User: The target is osmotically inducible protein C from Micrococcales.

Target sequence: MDAPPAAPSARSGPASVSATRTGSRRYIGRNARGSEVLIGPVDAPGHFTPGELLKLALAGCAGMSSDRVTARRLGDDFESTVWAHGDSDPVEERYFAVEEEILLELAGLSDADRQKLLTIIGKSIAASCTVGRSVGGSIELSTSVNGELLH

Starting minibinder: SDKELARLTMEILHKLMRNMWAYGAPMKEYLESKGDDEGFREFRKQHRGMLRIISRIRRLLKRGKYKKAYKLLMKLIKIFEKAVN

Model: All structures and effects on binding discussed here come from computer modelling rather than measurement.

User: How does the binder fare with H14Q+R44Q+L61F?

Model: Predicted affinity falls, and the binder shifts on the target. On the binder's first helix, Q14 hydrogen-bonds to target S142, whereas H14 bonded to E99. On the second, Q44 rests against target V91 in place of arginine's salt bridge to E92, and F61 finds no stable partner. The lost charge pair may matter, but the mutations are not separated. The starting sequence remains the working design.

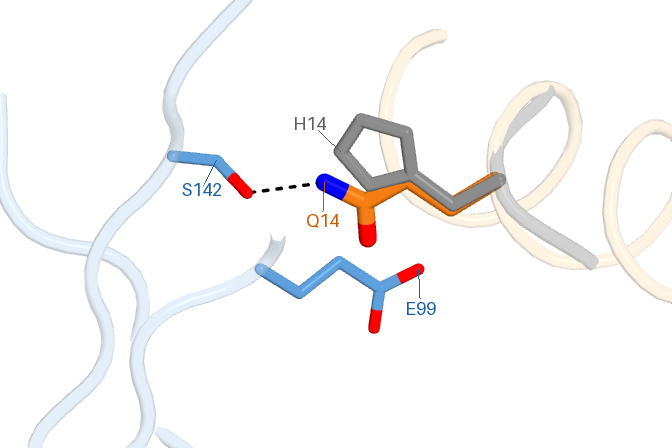
H14Q near target E99 and S142, with the old binder overlaid on the new pose, the old side chain gray, the new one orange and target residues blue. Throughout, dashed lines are the polar contacts of just the one model drawn; only those that persist from model to model count as bonds in the text.

User: What about K28Y+R44H+K62L?

Model: Predicted binding is sharply reduced, and the candidate is dropped. It cannot be placed reliably on the target, so only the old contacts offer clues. Binder K28 hydrogen-bonded to the target backbone at P90 and V91 and paired with E93, R44 paired with target E92, and K62 bonded to the backbone of target L141. Removing these positive charges plausibly weakens attraction to an acidic surface.

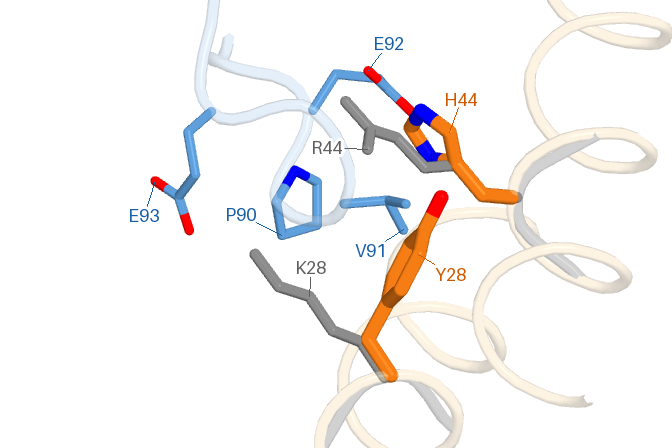
K28Y and R44H overlaid on the earlier pose, beside target P90, V91, E92 and E93.

User: And K28E+L51I+R58K?

Model: This candidate scores far below the working design, again without a trustworthy binding arrangement. E28 would put a negative charge where lysine paired with target E93, a likely source of repulsion. The other changes look milder, but they alter the side chains lying against target F96 (binder L51) and bridging to E99 (binder R58), so either could contribute.

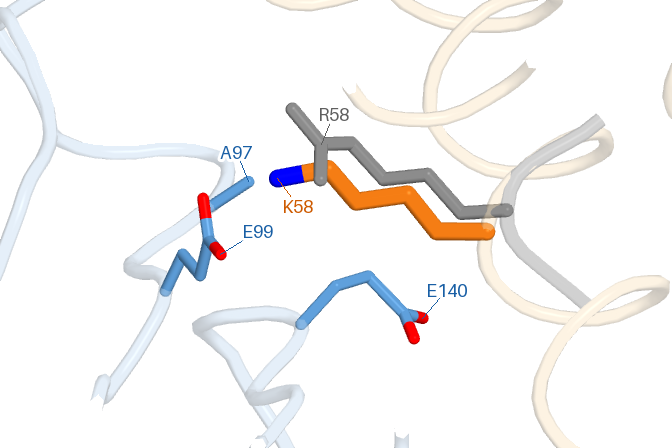
R58K with target A97, E99 and E140.

User: What does A6M do?

Model: Predicted affinity rises substantially. The small alanine on the binder's first helix made no lasting contact, while methionine reaches L149 in the target's C-terminal tail. A long, flexible, nonpolar side chain suits a leucine neighbour, and probably adds a hydrophobic anchor. Farther away, binder M17 and W21 settle against target F96, although R58 loses touch with A97. This becomes the working design.

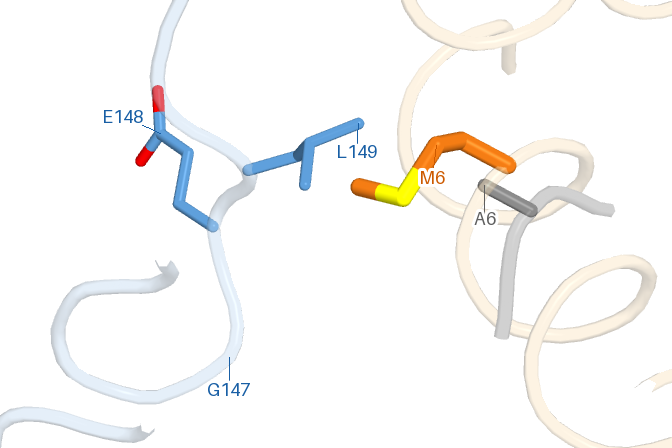
A6M beside target G147, E148 and L149.

User: What happens with R44N?

Model: Predicted binding is greatly reduced, so R44 stays. The arginine lay along target E92 and formed a salt bridge with it, whereas the short, neutral asparagine only grazes V91. Binder R48, a helical turn away, also stops packing against E92. As a lone mutation, this is good evidence that length and positive charge matter here, and it may help explain the earlier candidates containing R44Q and R44H.

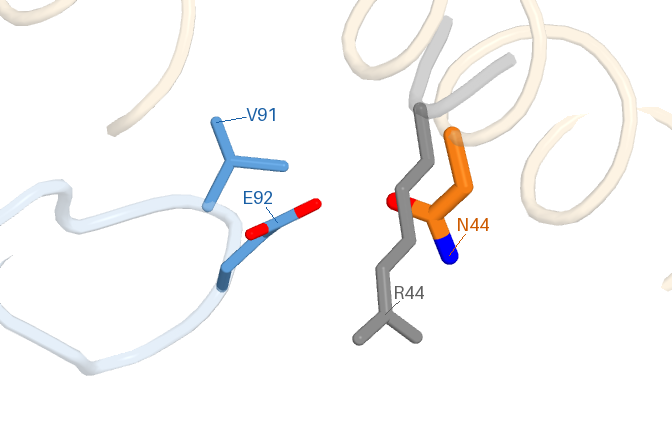
R44N near target V91 and E92.

User: How about F40H?

Model: It scores below the working design and is set aside. F40, on the binder's second helix, only brushed target V91, and histidine has no persistent contact. Binder W21 also loses its hold on target D87 and S88. The direct contact explains little, but the phenylalanine may help position the surrounding binder residues in a way the smaller, more polar ring cannot.

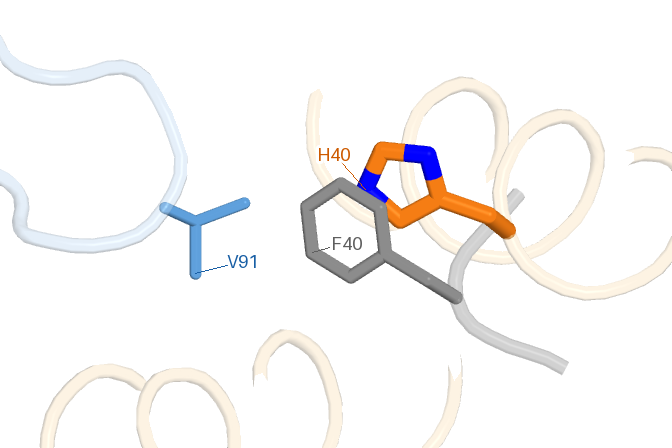
F40H near target V91.

User: What comes of W21Y+S55R+R58W?

Model: Predicted binding is improved, making this the working design. Binder Y21 still covers the target loop from D87 to P90, though without tryptophan's backbone hydrogen bond or its contact with F96. R55 turns serine's hydrogen bond to target E140 into a salt bridge and lies against F96, while approaching the positive R94. W58 gives up arginine's salt bridges but spreads its ring over target E99, E140 and S142, and binder K62 now pairs with E140. Broader packing with the charge pairing relocated could explain the gain.

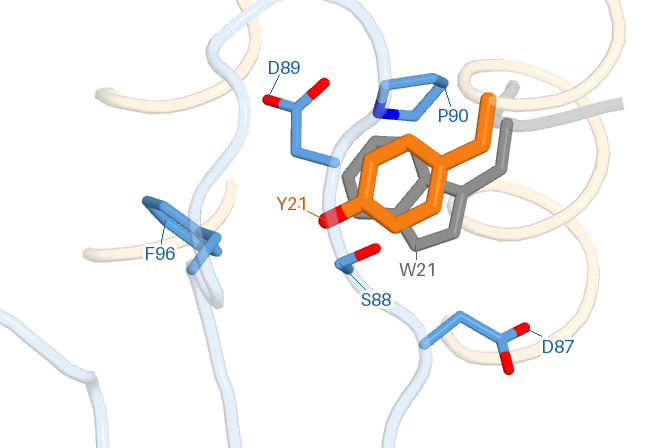
W21Y with target D87, S88, D89, P90 and F96.

User: And H14R+I54M+K62R?

Model: Predicted affinity rises, and all three mutations enter the working design. Binder R14 forms a salt bridge with target E99 where histidine offered a hydrogen bond. M54 sits against target F96 as isoleucine did, and R62 preserves lysine's links to target E140, L141 and H151. Binder W58 also extends onto F96 and A97. Giving E99 a charged partner is an appealing explanation, but no candidate tests it alone.

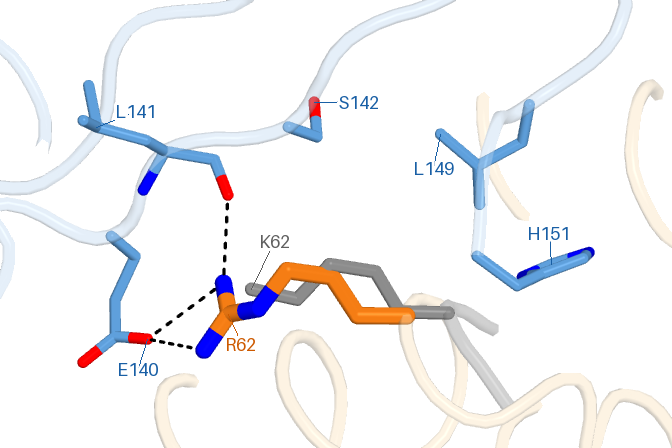
K62R among target E140, L141, S142, L149 and H151.

User: Where does Y21L+F43Q+R44M land?

Model: Far below the working design in predicted binding. Binder L21 reaches target D89 and P90 but, unlike tyrosine, misses D87 and S88. Q43 abandons phenylalanine's contact with target V91, and M44 leans on V91 instead of pairing with E92. The salt bridge from binder K28 to target E93 goes too. All these losses fall on one target loop, and methionine's showing hints that length without charge is insufficient at position 44.

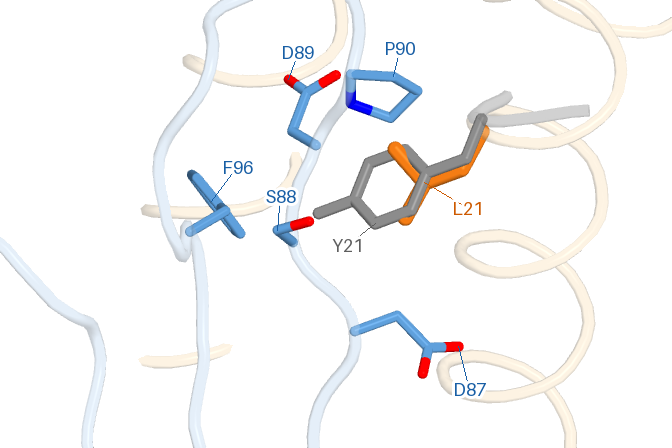
Y21L with target D87, S88, D89, P90 and F96.

User: What if R55S puts the serine back?

Model: Predicted binding is essentially unchanged, and the working design keeps R55. Serine still touches target F96 and hydrogen-bonds to E140. Losing the salt bridge may be offset by removing a positive charge near target R94. This suggests that the earlier gain from W21Y+S55R+R58W owed more to the aromatic mutations, although the binder has changed since then.

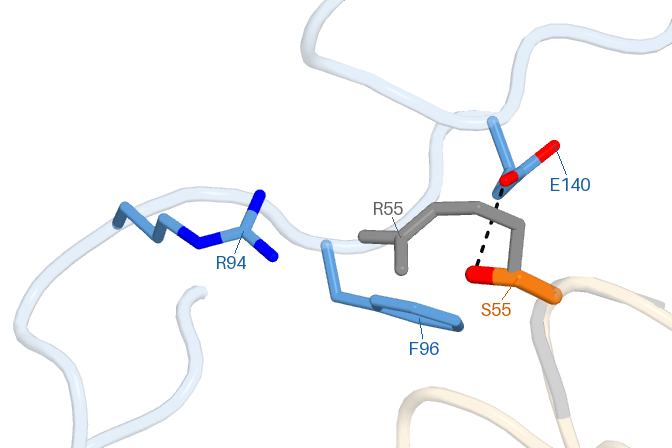
R55S near target R94, F96 and E140.

User: What is the effect of R7Y+H47I+R62Q?

Model: Predicted affinity falls steeply, so none is adopted. Binder Y7 rests on target G147, which arginine hardly reached. However, I47 keeps only the contact with target V91, losing histidine's hydrogen bond to D89. Q62 retains the bond from its backbone to target H151 but lets go of E140 and L141. These polar losses probably outweigh the added packing.

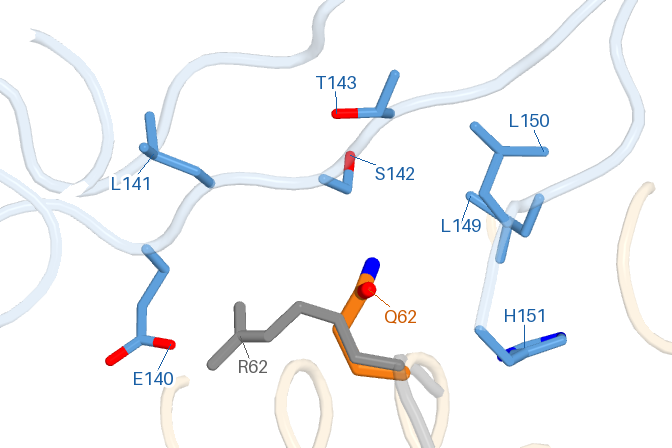
R62Q with target E140, L141, S142, T143, L149, L150 and H151.

User: How does K3G+G24R+L51V compare?

Model: Predicted binding is reduced, and the working design stands. Glycine removes binder K3's salt bridge to target E148, along with its unfavourable proximity to R114. R24, like the glycine before it, only skims target V91. V51 still meets target F96, but binder W58 no longer does, and R44 loses its packing against E92. A lost charge pair and looser packing could both contribute.

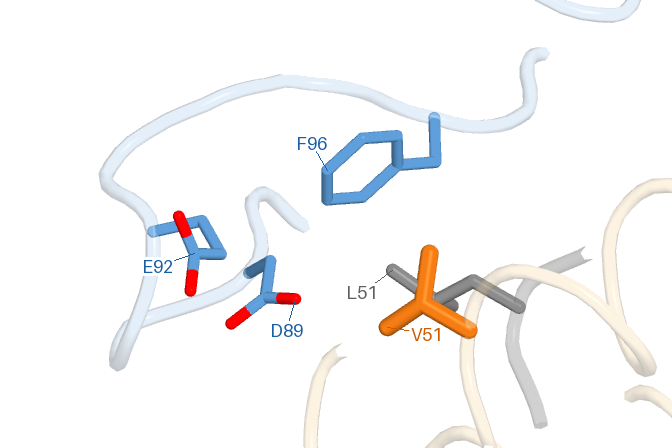
L51V near target D89, E92 and F96.

User: And M6F+L51N+Y66M?

Model: This one scores below the working design and is not kept. Binder F6 still meets target L149, and N51 stays against F96 while adding a hydrogen bond to D89. On the binder's third helix, M66 loses tyrosine's hydrogen bond and packing with target H151. Binder W58 also leaves F96. Those losses are plausible causes, so the result says little about phenylalanine itself at position 6.

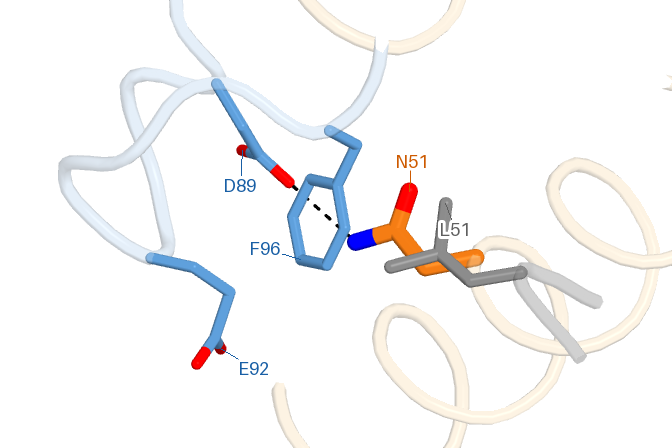
L51N near target D89, E92 and F96.

User: What does L61R change?

Model: Predicted affinity holds about level, so L61 is retained. The leucine was at the fringe of target L149 and H151, and arginine reaches H151's backbone with a hydrogen bond. Meanwhile, binder Y66 loses its own bond to H151. The candidate seems to exchange one interaction for another, a reminder that a new bond need not be a net gain.

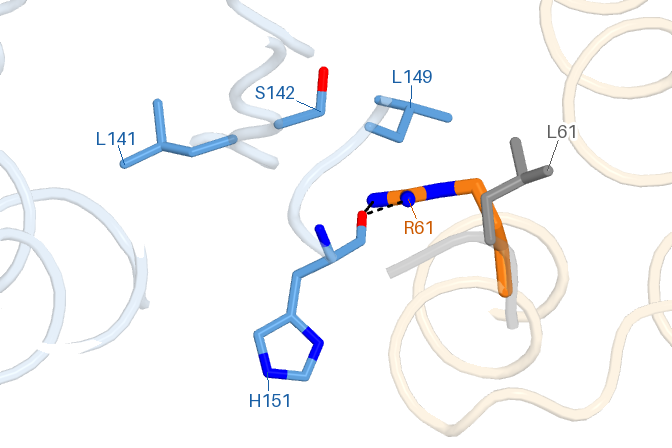
L61R with target L141, S142, L149 and H151.

User: How about M6N+R7E+W58E?

Model: Predicted binding drops a long way, and the candidate is discarded. Neither N6 nor E7 engages the target consistently, so the binder's methionine contact with target L149 disappears. E58 touches only target E140, where tryptophan spanned F96, A97, E99, E140 and S142. Stripping away nonpolar surface while placing an acid among target glutamates is a likely explanation.

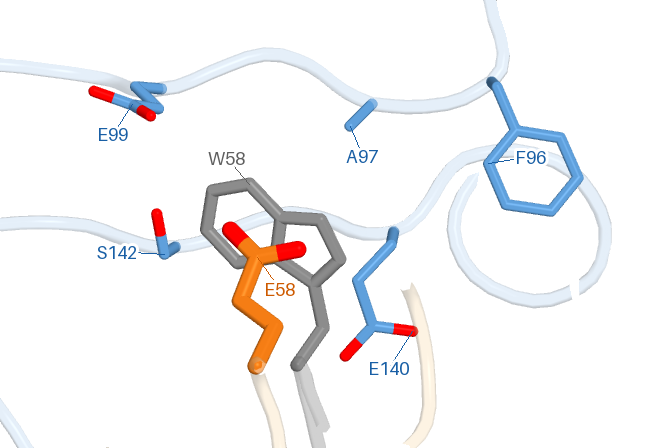
W58E with target F96, A97, E99, E140 and S142.

User: And M6R+R62D+Y66F?

Model: Predicted affinity falls. Binder R6 still lies against target L149 and adds a hydrogen bond to the backbone of L150. But D62 faces target E140 with a like charge and loses the bonds to L141 and H151, while F66, lacking tyrosine's hydroxyl, disengages from H151. The charge reversal and the loss of H151 contacts are the likelier causes. The working design is unaltered.

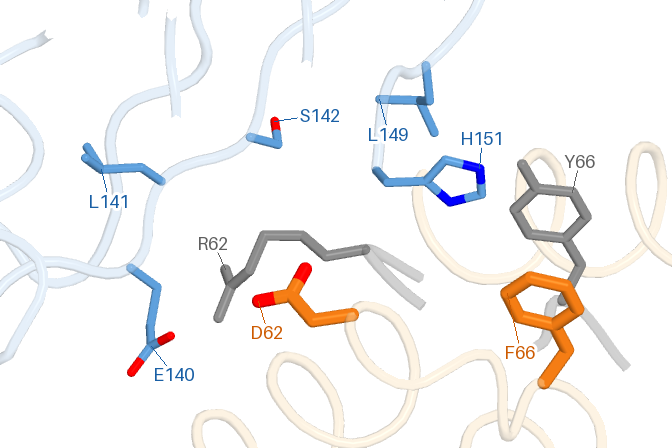
R62D and Y66F with target E140, L141, S142, L149 and H151.

User: Which design comes out best overall?

Model: The working design carrying A6M+H14R+W21Y+I54M+S55R+R58W+K62R. Its predicted binding is far above that of the start, and its interface is modelled with confidence.

Final sequence: SDKELMRLTMEILRKLMRNMYAYGAPMKEYLESKGDDEGFREFRKQHRGMLRIMRRIWRLLRRGKYKKAYKLLMKLIKIFEKAVN

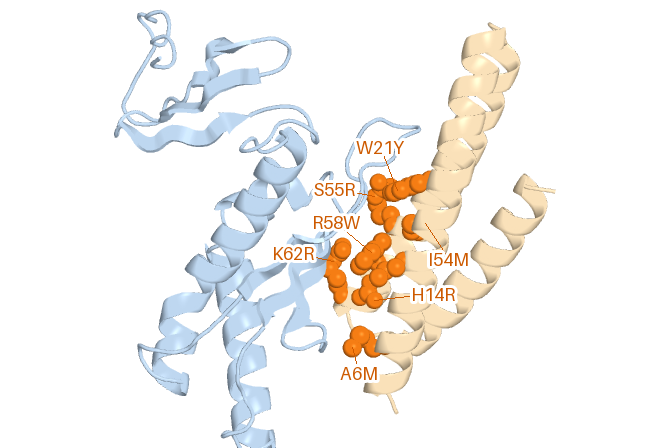
The final complex, with the target pale blue, the binder pale orange and side chains that differ from the start as orange spheres.

User: What does this target want from a binder?

Model: The predictions favor positive side chains facing its acidic residues, combined with well-placed nonpolar packing. Single mutations give the clearest support for binder R44 against target E92, M6 against L149, and keeping F40 despite its slight contact.

The remaining preferences rest on contacts and combined mutations. Along the target loop from D87 to E93, the predictions favor aromatic rings at binder positions 21 and 43, H47 bonding to D89, R48 paired with E92 and K28 with E93. Around target F96, they favor binder L51, a nonpolar residue at 54 and the broad ring of W58. Binder R14 suits target E99, arginine or lysine at 62 suits E140 and the L141 backbone, and K3 and Y66 hold the tail at E148 and H151. Position 55 accepts serine or arginine, and 61 leucine or arginine.

The predictions argue against neutralising binder position 44, placing acids at 28, 58 or 62 beside the target's glutamates, and shrinking the side chains that cover L149 and F96.